# Side-chain requirements of a minibinder against an Acinetobacter DUF2147 protein

The target was a DUF2147 domain-containing protein from Acinetobacter: MKFSFFMLVGFLFTLFITNASADDIVGKWKLINDKTGFYEANVVISKNSDSTFEGKIDEIYHLPNTKNSKDKCTACTGKLNNHSIIGFPLLTQFVVNPKKSDEYINGFIVDPENGKRYKGLIRVATNSRKLTITGYIGTSILGRTQTWIRSKD

The starting design was a helical minibinder of 88 residues: DPELDNLLSLSPDDWLSVEVTRFANVLQERGGVAGAEELLEEFVASFKRLLEAYARRGQITPEEVEEYARRFREALEREIERRRRAAQ

The site combined target strands, bearing Ile32, Lys130 and the stretch from Arg144 to Ile149, with neighboring loops, chiefly Asn33 to Tyr39. The binder's first helix lay against target Phe38, Tyr39, Leu63 and Pro64, while its second crossed the strands and reached target Leu142. All structures and binding effects described here were computed, and none was measured. Each trial was built on the best design so far, the current lead, and compared with it.

## The start of the second helix

The first trial, W15Q, was predicted to improve binding and became the current lead. Binder Trp15 had rested on target Ile32 and Gly37, whereas glutamine only grazed Gly37. Binder Arg22 gained a hydrogen bond to the backbone of target Lys35, and binder Leu10 lost contact with target Tyr39. Removing the bulky indole may have let the helix settle more comfortably against the target loop.

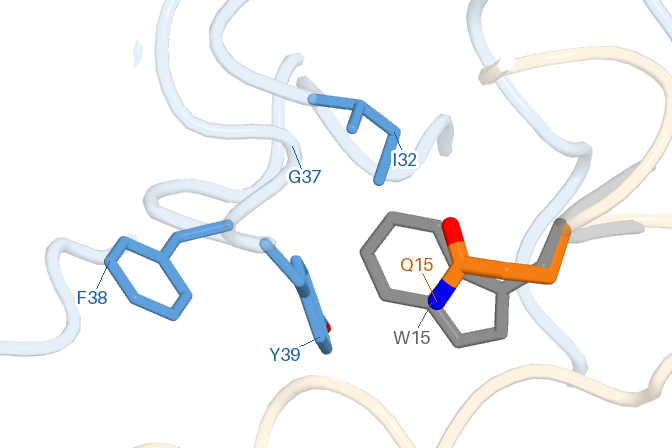
W15Q beside target Ile32, Gly37, Phe38 and Tyr39, with the old side chain in gray, the new one in orange and target residues in blue. In every panel, a dashed line is a polar contact in that particular model; the text counts only contacts that most of the models share.

D14T was computed to be unfavorable and was set aside. Threonine preserved the contact with target Ile149 but gave up the aspartate's salt bridge to target Arg129. Although new contacts formed with target Gly37 and Tyr39, binder Ser17 and Arg22 lost their hydrogen bonds to target Lys130 and Lys35, respectively. A side chain branched close to the backbone may have seated this end of the helix differently.

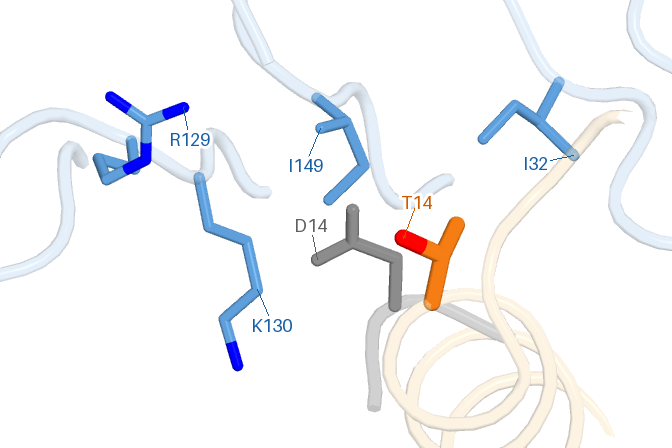
D14T with target Ile32, Arg129, Lys130 and Ile149.

## The first helix and the aromatic loop

The substitution N6H was predicted to impair binding severely. Binder Asn6 had nestled against target Phe38, Tyr39 and Leu63 while hydrogen bonding to the Tyr39 backbone. Histidine kept that bond and both aromatic contacts, but touched target Tyr61 in place of Leu63. Contacts at the binder's amino terminus rearranged, and binder Gln28 left target Leu142, suggesting that the larger ring could not fit without disturbing other parts of the interface.

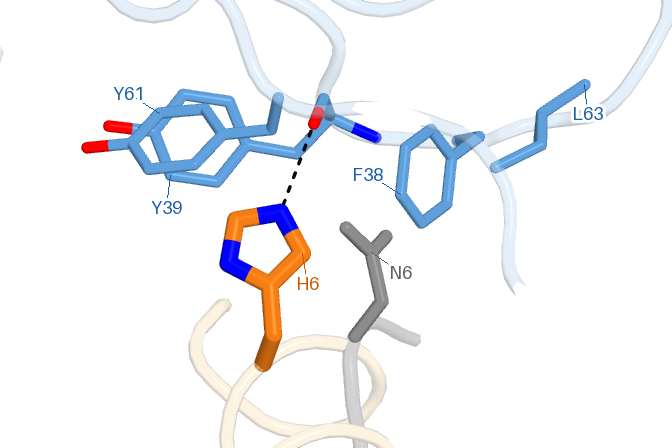
N6H among target Phe38, Tyr39, Tyr61 and Leu63.

Introduced together, L7R, L40M and F43W were computed to be favorable, and all three joined W15Q in the current lead. Binder Arg7 maintained the leucine's contact with target Phe38 and added packing and a backbone hydrogen bond at target Gly37, as suits a long chain with a polar tip. Binder Arg22 also reached Gly37, and binder Glu29 gained a salt bridge to target Lys35. Positions 40 and 43, in the binder's third helix, had no persistent target contact before or after, but could have acted through the fold. No substitution could be credited individually.

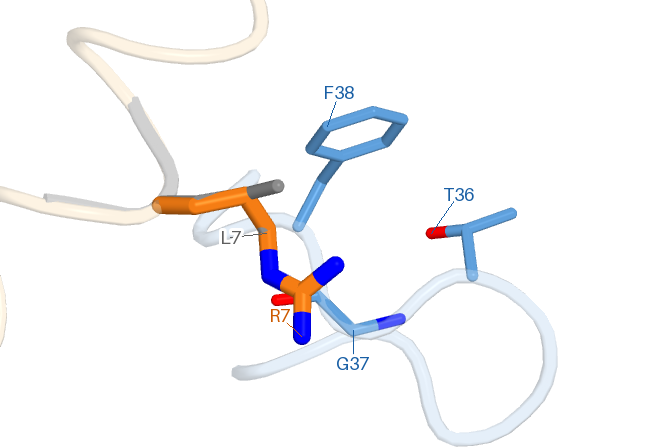
L7R beside target Thr36, Gly37 and Phe38.

## Charged edges and the connecting loop

E29Q was predicted to leave binding essentially unchanged and was not retained. Binder Glu29 had formed salt bridges with target Lys35 and Arg144, which glutamine replaced with a hydrogen bond to Arg144. The charge apparently contributed little, as is common where water competes for ion pairs.

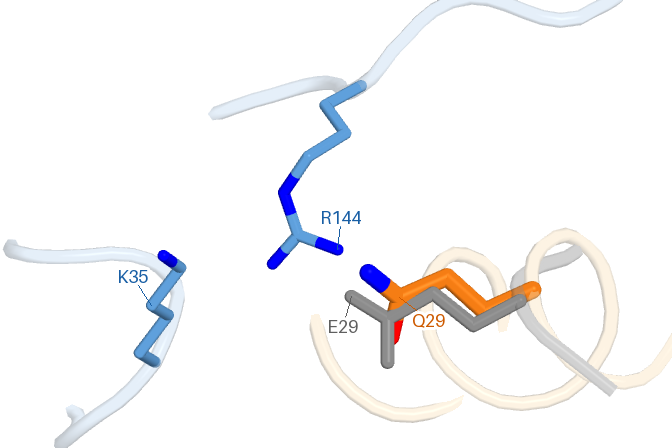
E29Q with target Lys35 and Arg144.

The combination of E3V, L10E and D14E was computed to be strongly unfavorable. Binder Val3 still touched target Phe38, but binder position 10 exchanged its nonpolar contact with target Ile32 for packing and a salt bridge with target Lys30. Binder Glu14 stayed on target Ile149 without the salt bridge to target Lys130 that Asp14 made in the current lead. The binder as a whole also shifted. The new ion pair evidently did not compensate, although the penalty could not be assigned to one substitution.

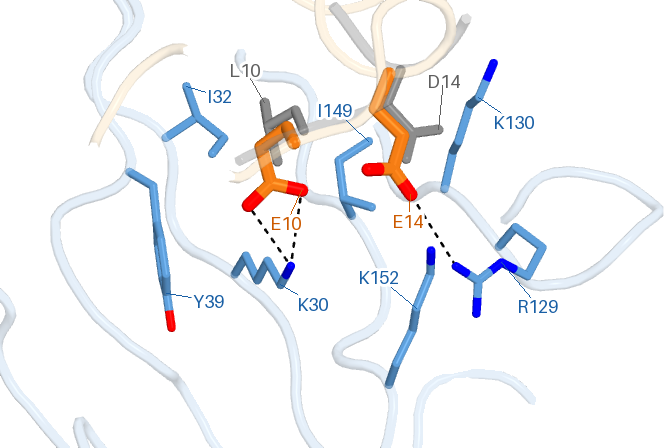
L10E and D14E with target residues including Lys30, Ile32, Lys130 and Ile149.

L10A, tested alone, was predicted to impair binding. Leu10, in the loop connecting the binder's first two helices, had leaned on target Ile32, whereas alanine made no lasting contact. A methyl group was probably too short to cover this hydrophobic spot.

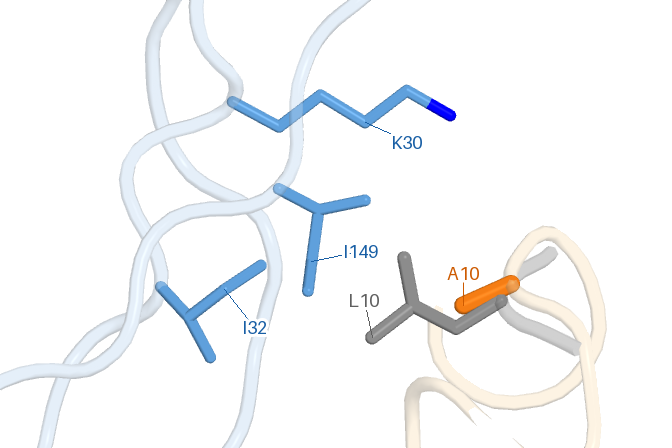
L10A near target Lys30, Ile32 and Ile149.

## The first and fourth helices

For N6V, the computed effect was strongly unfavorable. Valine retained only the contact with target Phe38, losing Leu63 and both the packing and the backbone hydrogen bond at Tyr39. Binder Arg7 and Gln28 gained hydrogen bonds to the target backbone at Thr36 and Gly143, while binder Glu29 parted from target Lys35. Since histidine had kept the Tyr39 bond and also fared badly, the position seemed to need asparagine's shape as well as its polarity.

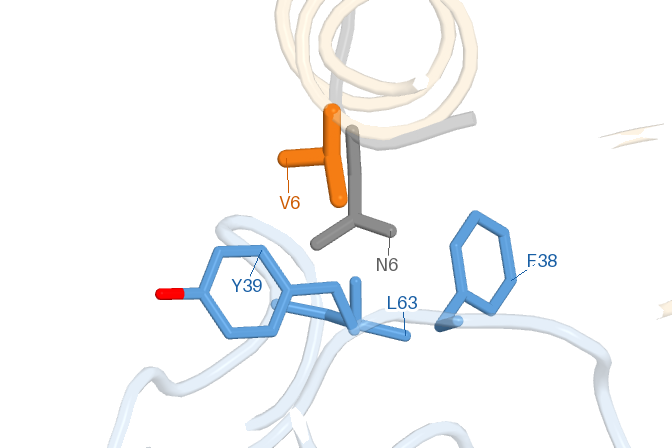
N6V with target Phe38, Tyr39 and Leu63.

R78A was computed to be roughly neutral, leaving the current lead in place. Neither arginine nor alanine at this position in the binder's fourth helix engaged the target consistently, which fitted the lack of effect.

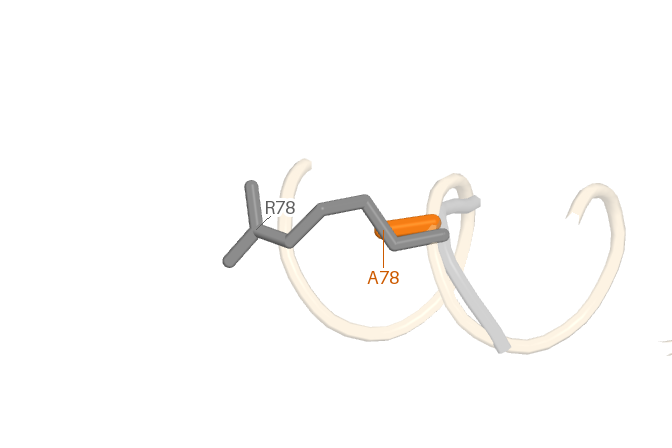
R78A, with no target residue near enough to be drawn.

## The second helix across the strands

The D14G trial was predicted to impair binding greatly. Binder Asp14 had paired with target Lys130 and lain against Ile149, but the glycine variant could not be placed reliably on the target. Loss of the side chain and greater flexibility near the start of the helix were both plausible causes.

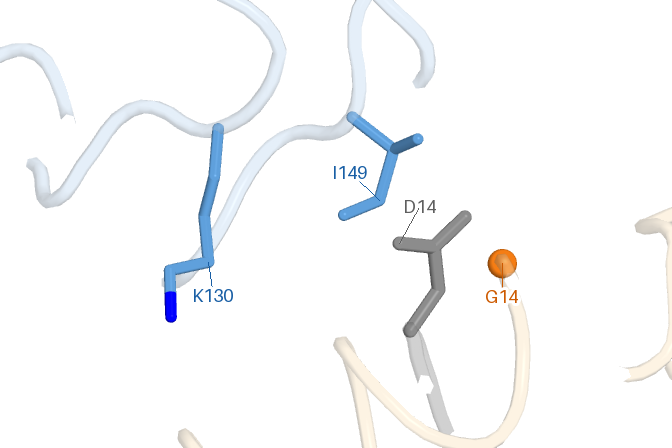
D14G with target Lys130 and Ile149.

L10F, D14Y and N25H were together computed to be highly unfavorable. In the current lead, binder Leu10 and Asp14 met target Ile32, Lys130 and Ile149, while binder Asn25 touched target Arg144 and hydrogen bonded to the Thr145 backbone. No dependable binding arrangement emerged for the variant. The larger rings may have crowded the strands, but their separate effects were unresolved.

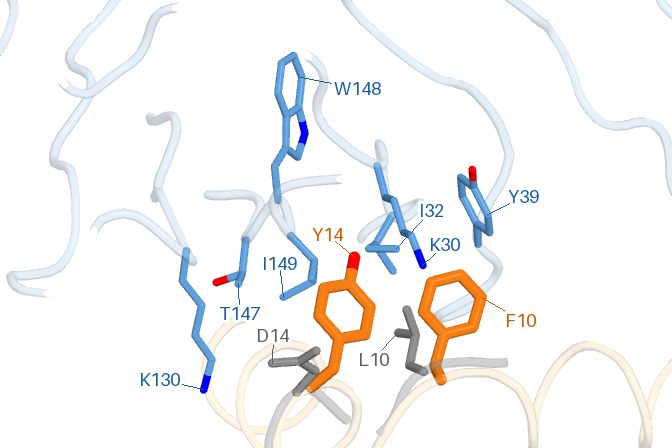
D14Y and L10F, laid onto the earlier design's pose, with target residues including Ile32, Tyr39, Lys130 and Ile149.

The charge reversal E29R had no appreciable predicted effect and was not carried forward. Arginine lost the salt bridges to target Lys35 and Arg144 and found no stable partner, while binder Asn25 gained packing against target Thr145. As with E29Q, these ion pairs appeared dispensable.

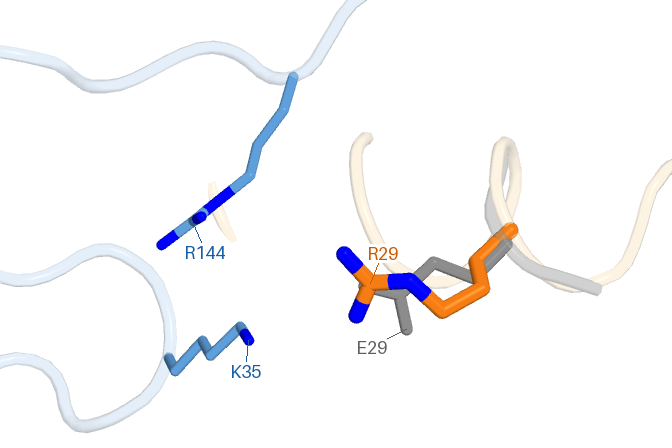
E29R near target Lys35 and Arg144.

With D14N, predicted binding stayed about the same, and the current lead stood. Asparagine kept the contact with target Ile149 without the salt bridge to Lys130. Set beside the threonine and glycine results, this suggested that the size and shape shared by aspartate and asparagine mattered more than charge.

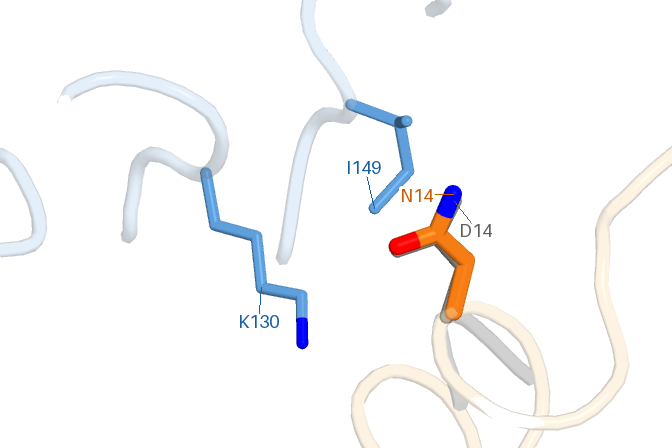
D14N beside target Lys130 and Ile149.

A trial combining N6T, R22Y and E29V was predicted to impair binding severely. Binder Arg22 had lain along target Asp34, Thr36 and Gly37 and hydrogen bonded to the backbone of Asp34 and Lys35, a pattern that tyrosine would struggle to reproduce. The variant's placement was too uncertain to reveal new contacts. Because other changes at binder position 6 had been very costly alone, the result did not establish that Arg22 was essential, nor did it isolate the effect of binder Val29.

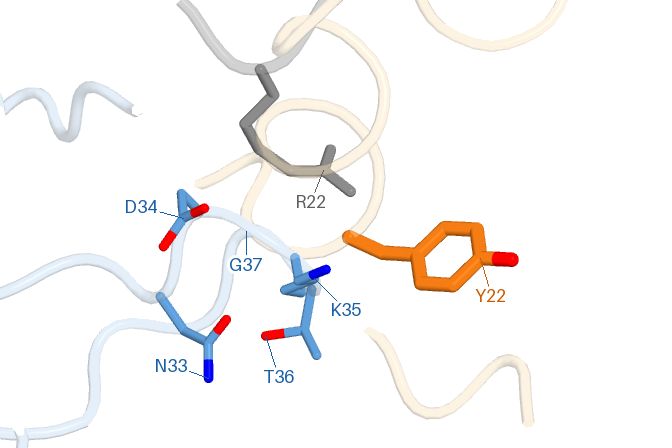
R22Y, laid onto the earlier design's pose, with target Asn33, Asp34, Lys35, Thr36 and Gly37.

## The flanks near target Phe38 and Leu142

E3G was computed to be about neutral and was not adopted. Binder Glu3 had rested against target Phe38, which glycine scarcely reached, so that contact probably added little.

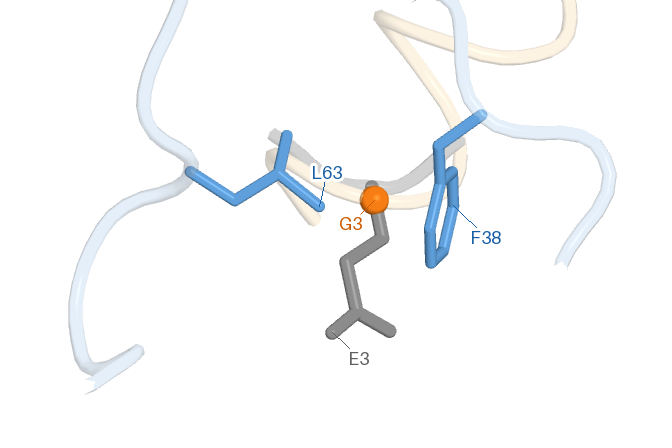
E3G with target Phe38 and Leu63.

At the same position, E3Q was predicted to make little difference, and the current lead was kept. Glutamine preserved the contact with target Phe38. Together with the glycine result, this implied that neither charge nor length was critical there.

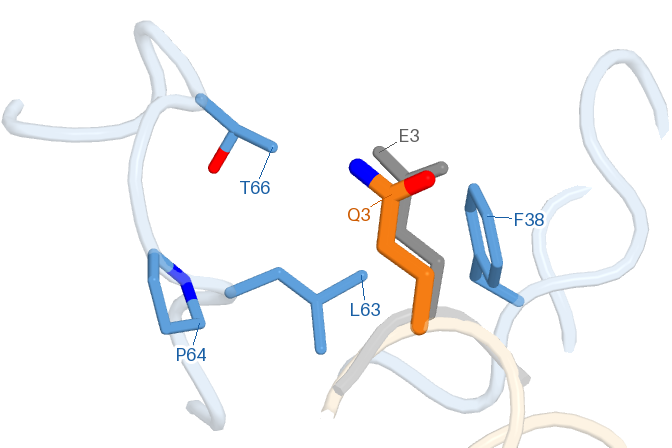
E3Q near target Phe38, Leu63, Pro64 and Thr66.

Q28R left predicted binding much as it was and did not displace the current lead. Arginine maintained the glutamine's contact with target Leu142 and added a hydrogen bond to the Gly143 backbone, while binder Glu29 lost its salt bridge to target Lys35. The added bond brought no evident net gain.

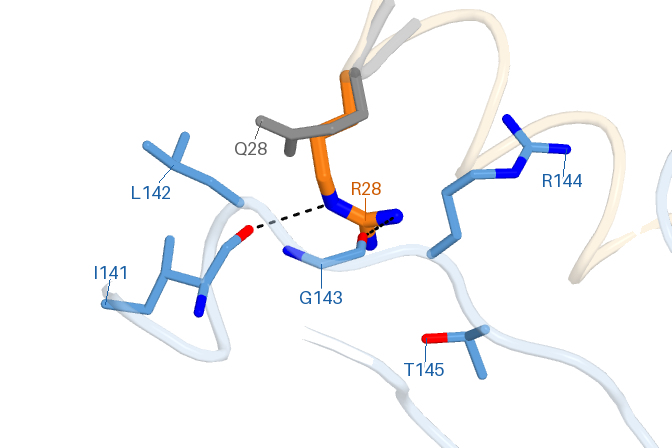
Q28R with target Ile141, Leu142, Gly143, Arg144 and Thr145.

## The interface as a whole

The best design carried L7R, W15Q, L40M and F43W, and was predicted to bind far better than the starting design: DPELDNRLSLSPDDQLSVEVTRFANVLQERGGVAGAEELMEEWVASFKRLLEAYARRGQITPEEVEEYARRFREALEREIERRRRAAQ

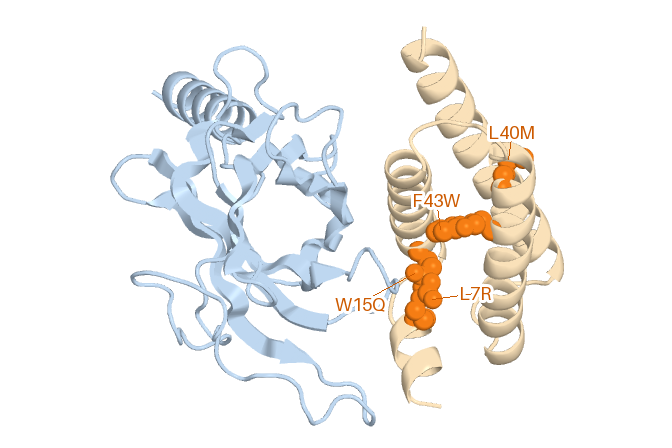
The whole final complex, with the target in pale blue, the binder in pale orange and the side chains that differ from the start as orange spheres.

The predictions favored a binder that combined close packing with hydrogen bonds to the backbone of the target loop from Asp34 to Tyr39. The clearest binder preferences were asparagine at position 6, against target Phe38, Tyr39 and Leu63; a hydrophobic residue with leucine's reach at 10, against target Ile32; aspartate or asparagine at 14, beside target Ile149; and glutamine over tryptophan at 15. Binder Arg7 was favored in company with Met40 and Trp43. Binder Ser17, Val18, Thr21, Arg22 and Asn25 also lined the modelled interface, although none was varied alone.

Binder positions 3, 28, 29 and 78 tolerated the single substitutions tried, and salt bridges were a poor guide to outcome. The predictions argued against histidine or valine at position 6, alanine at 10, threonine or glycine at 14, and the combinations that placed new aromatic rings on the binding face.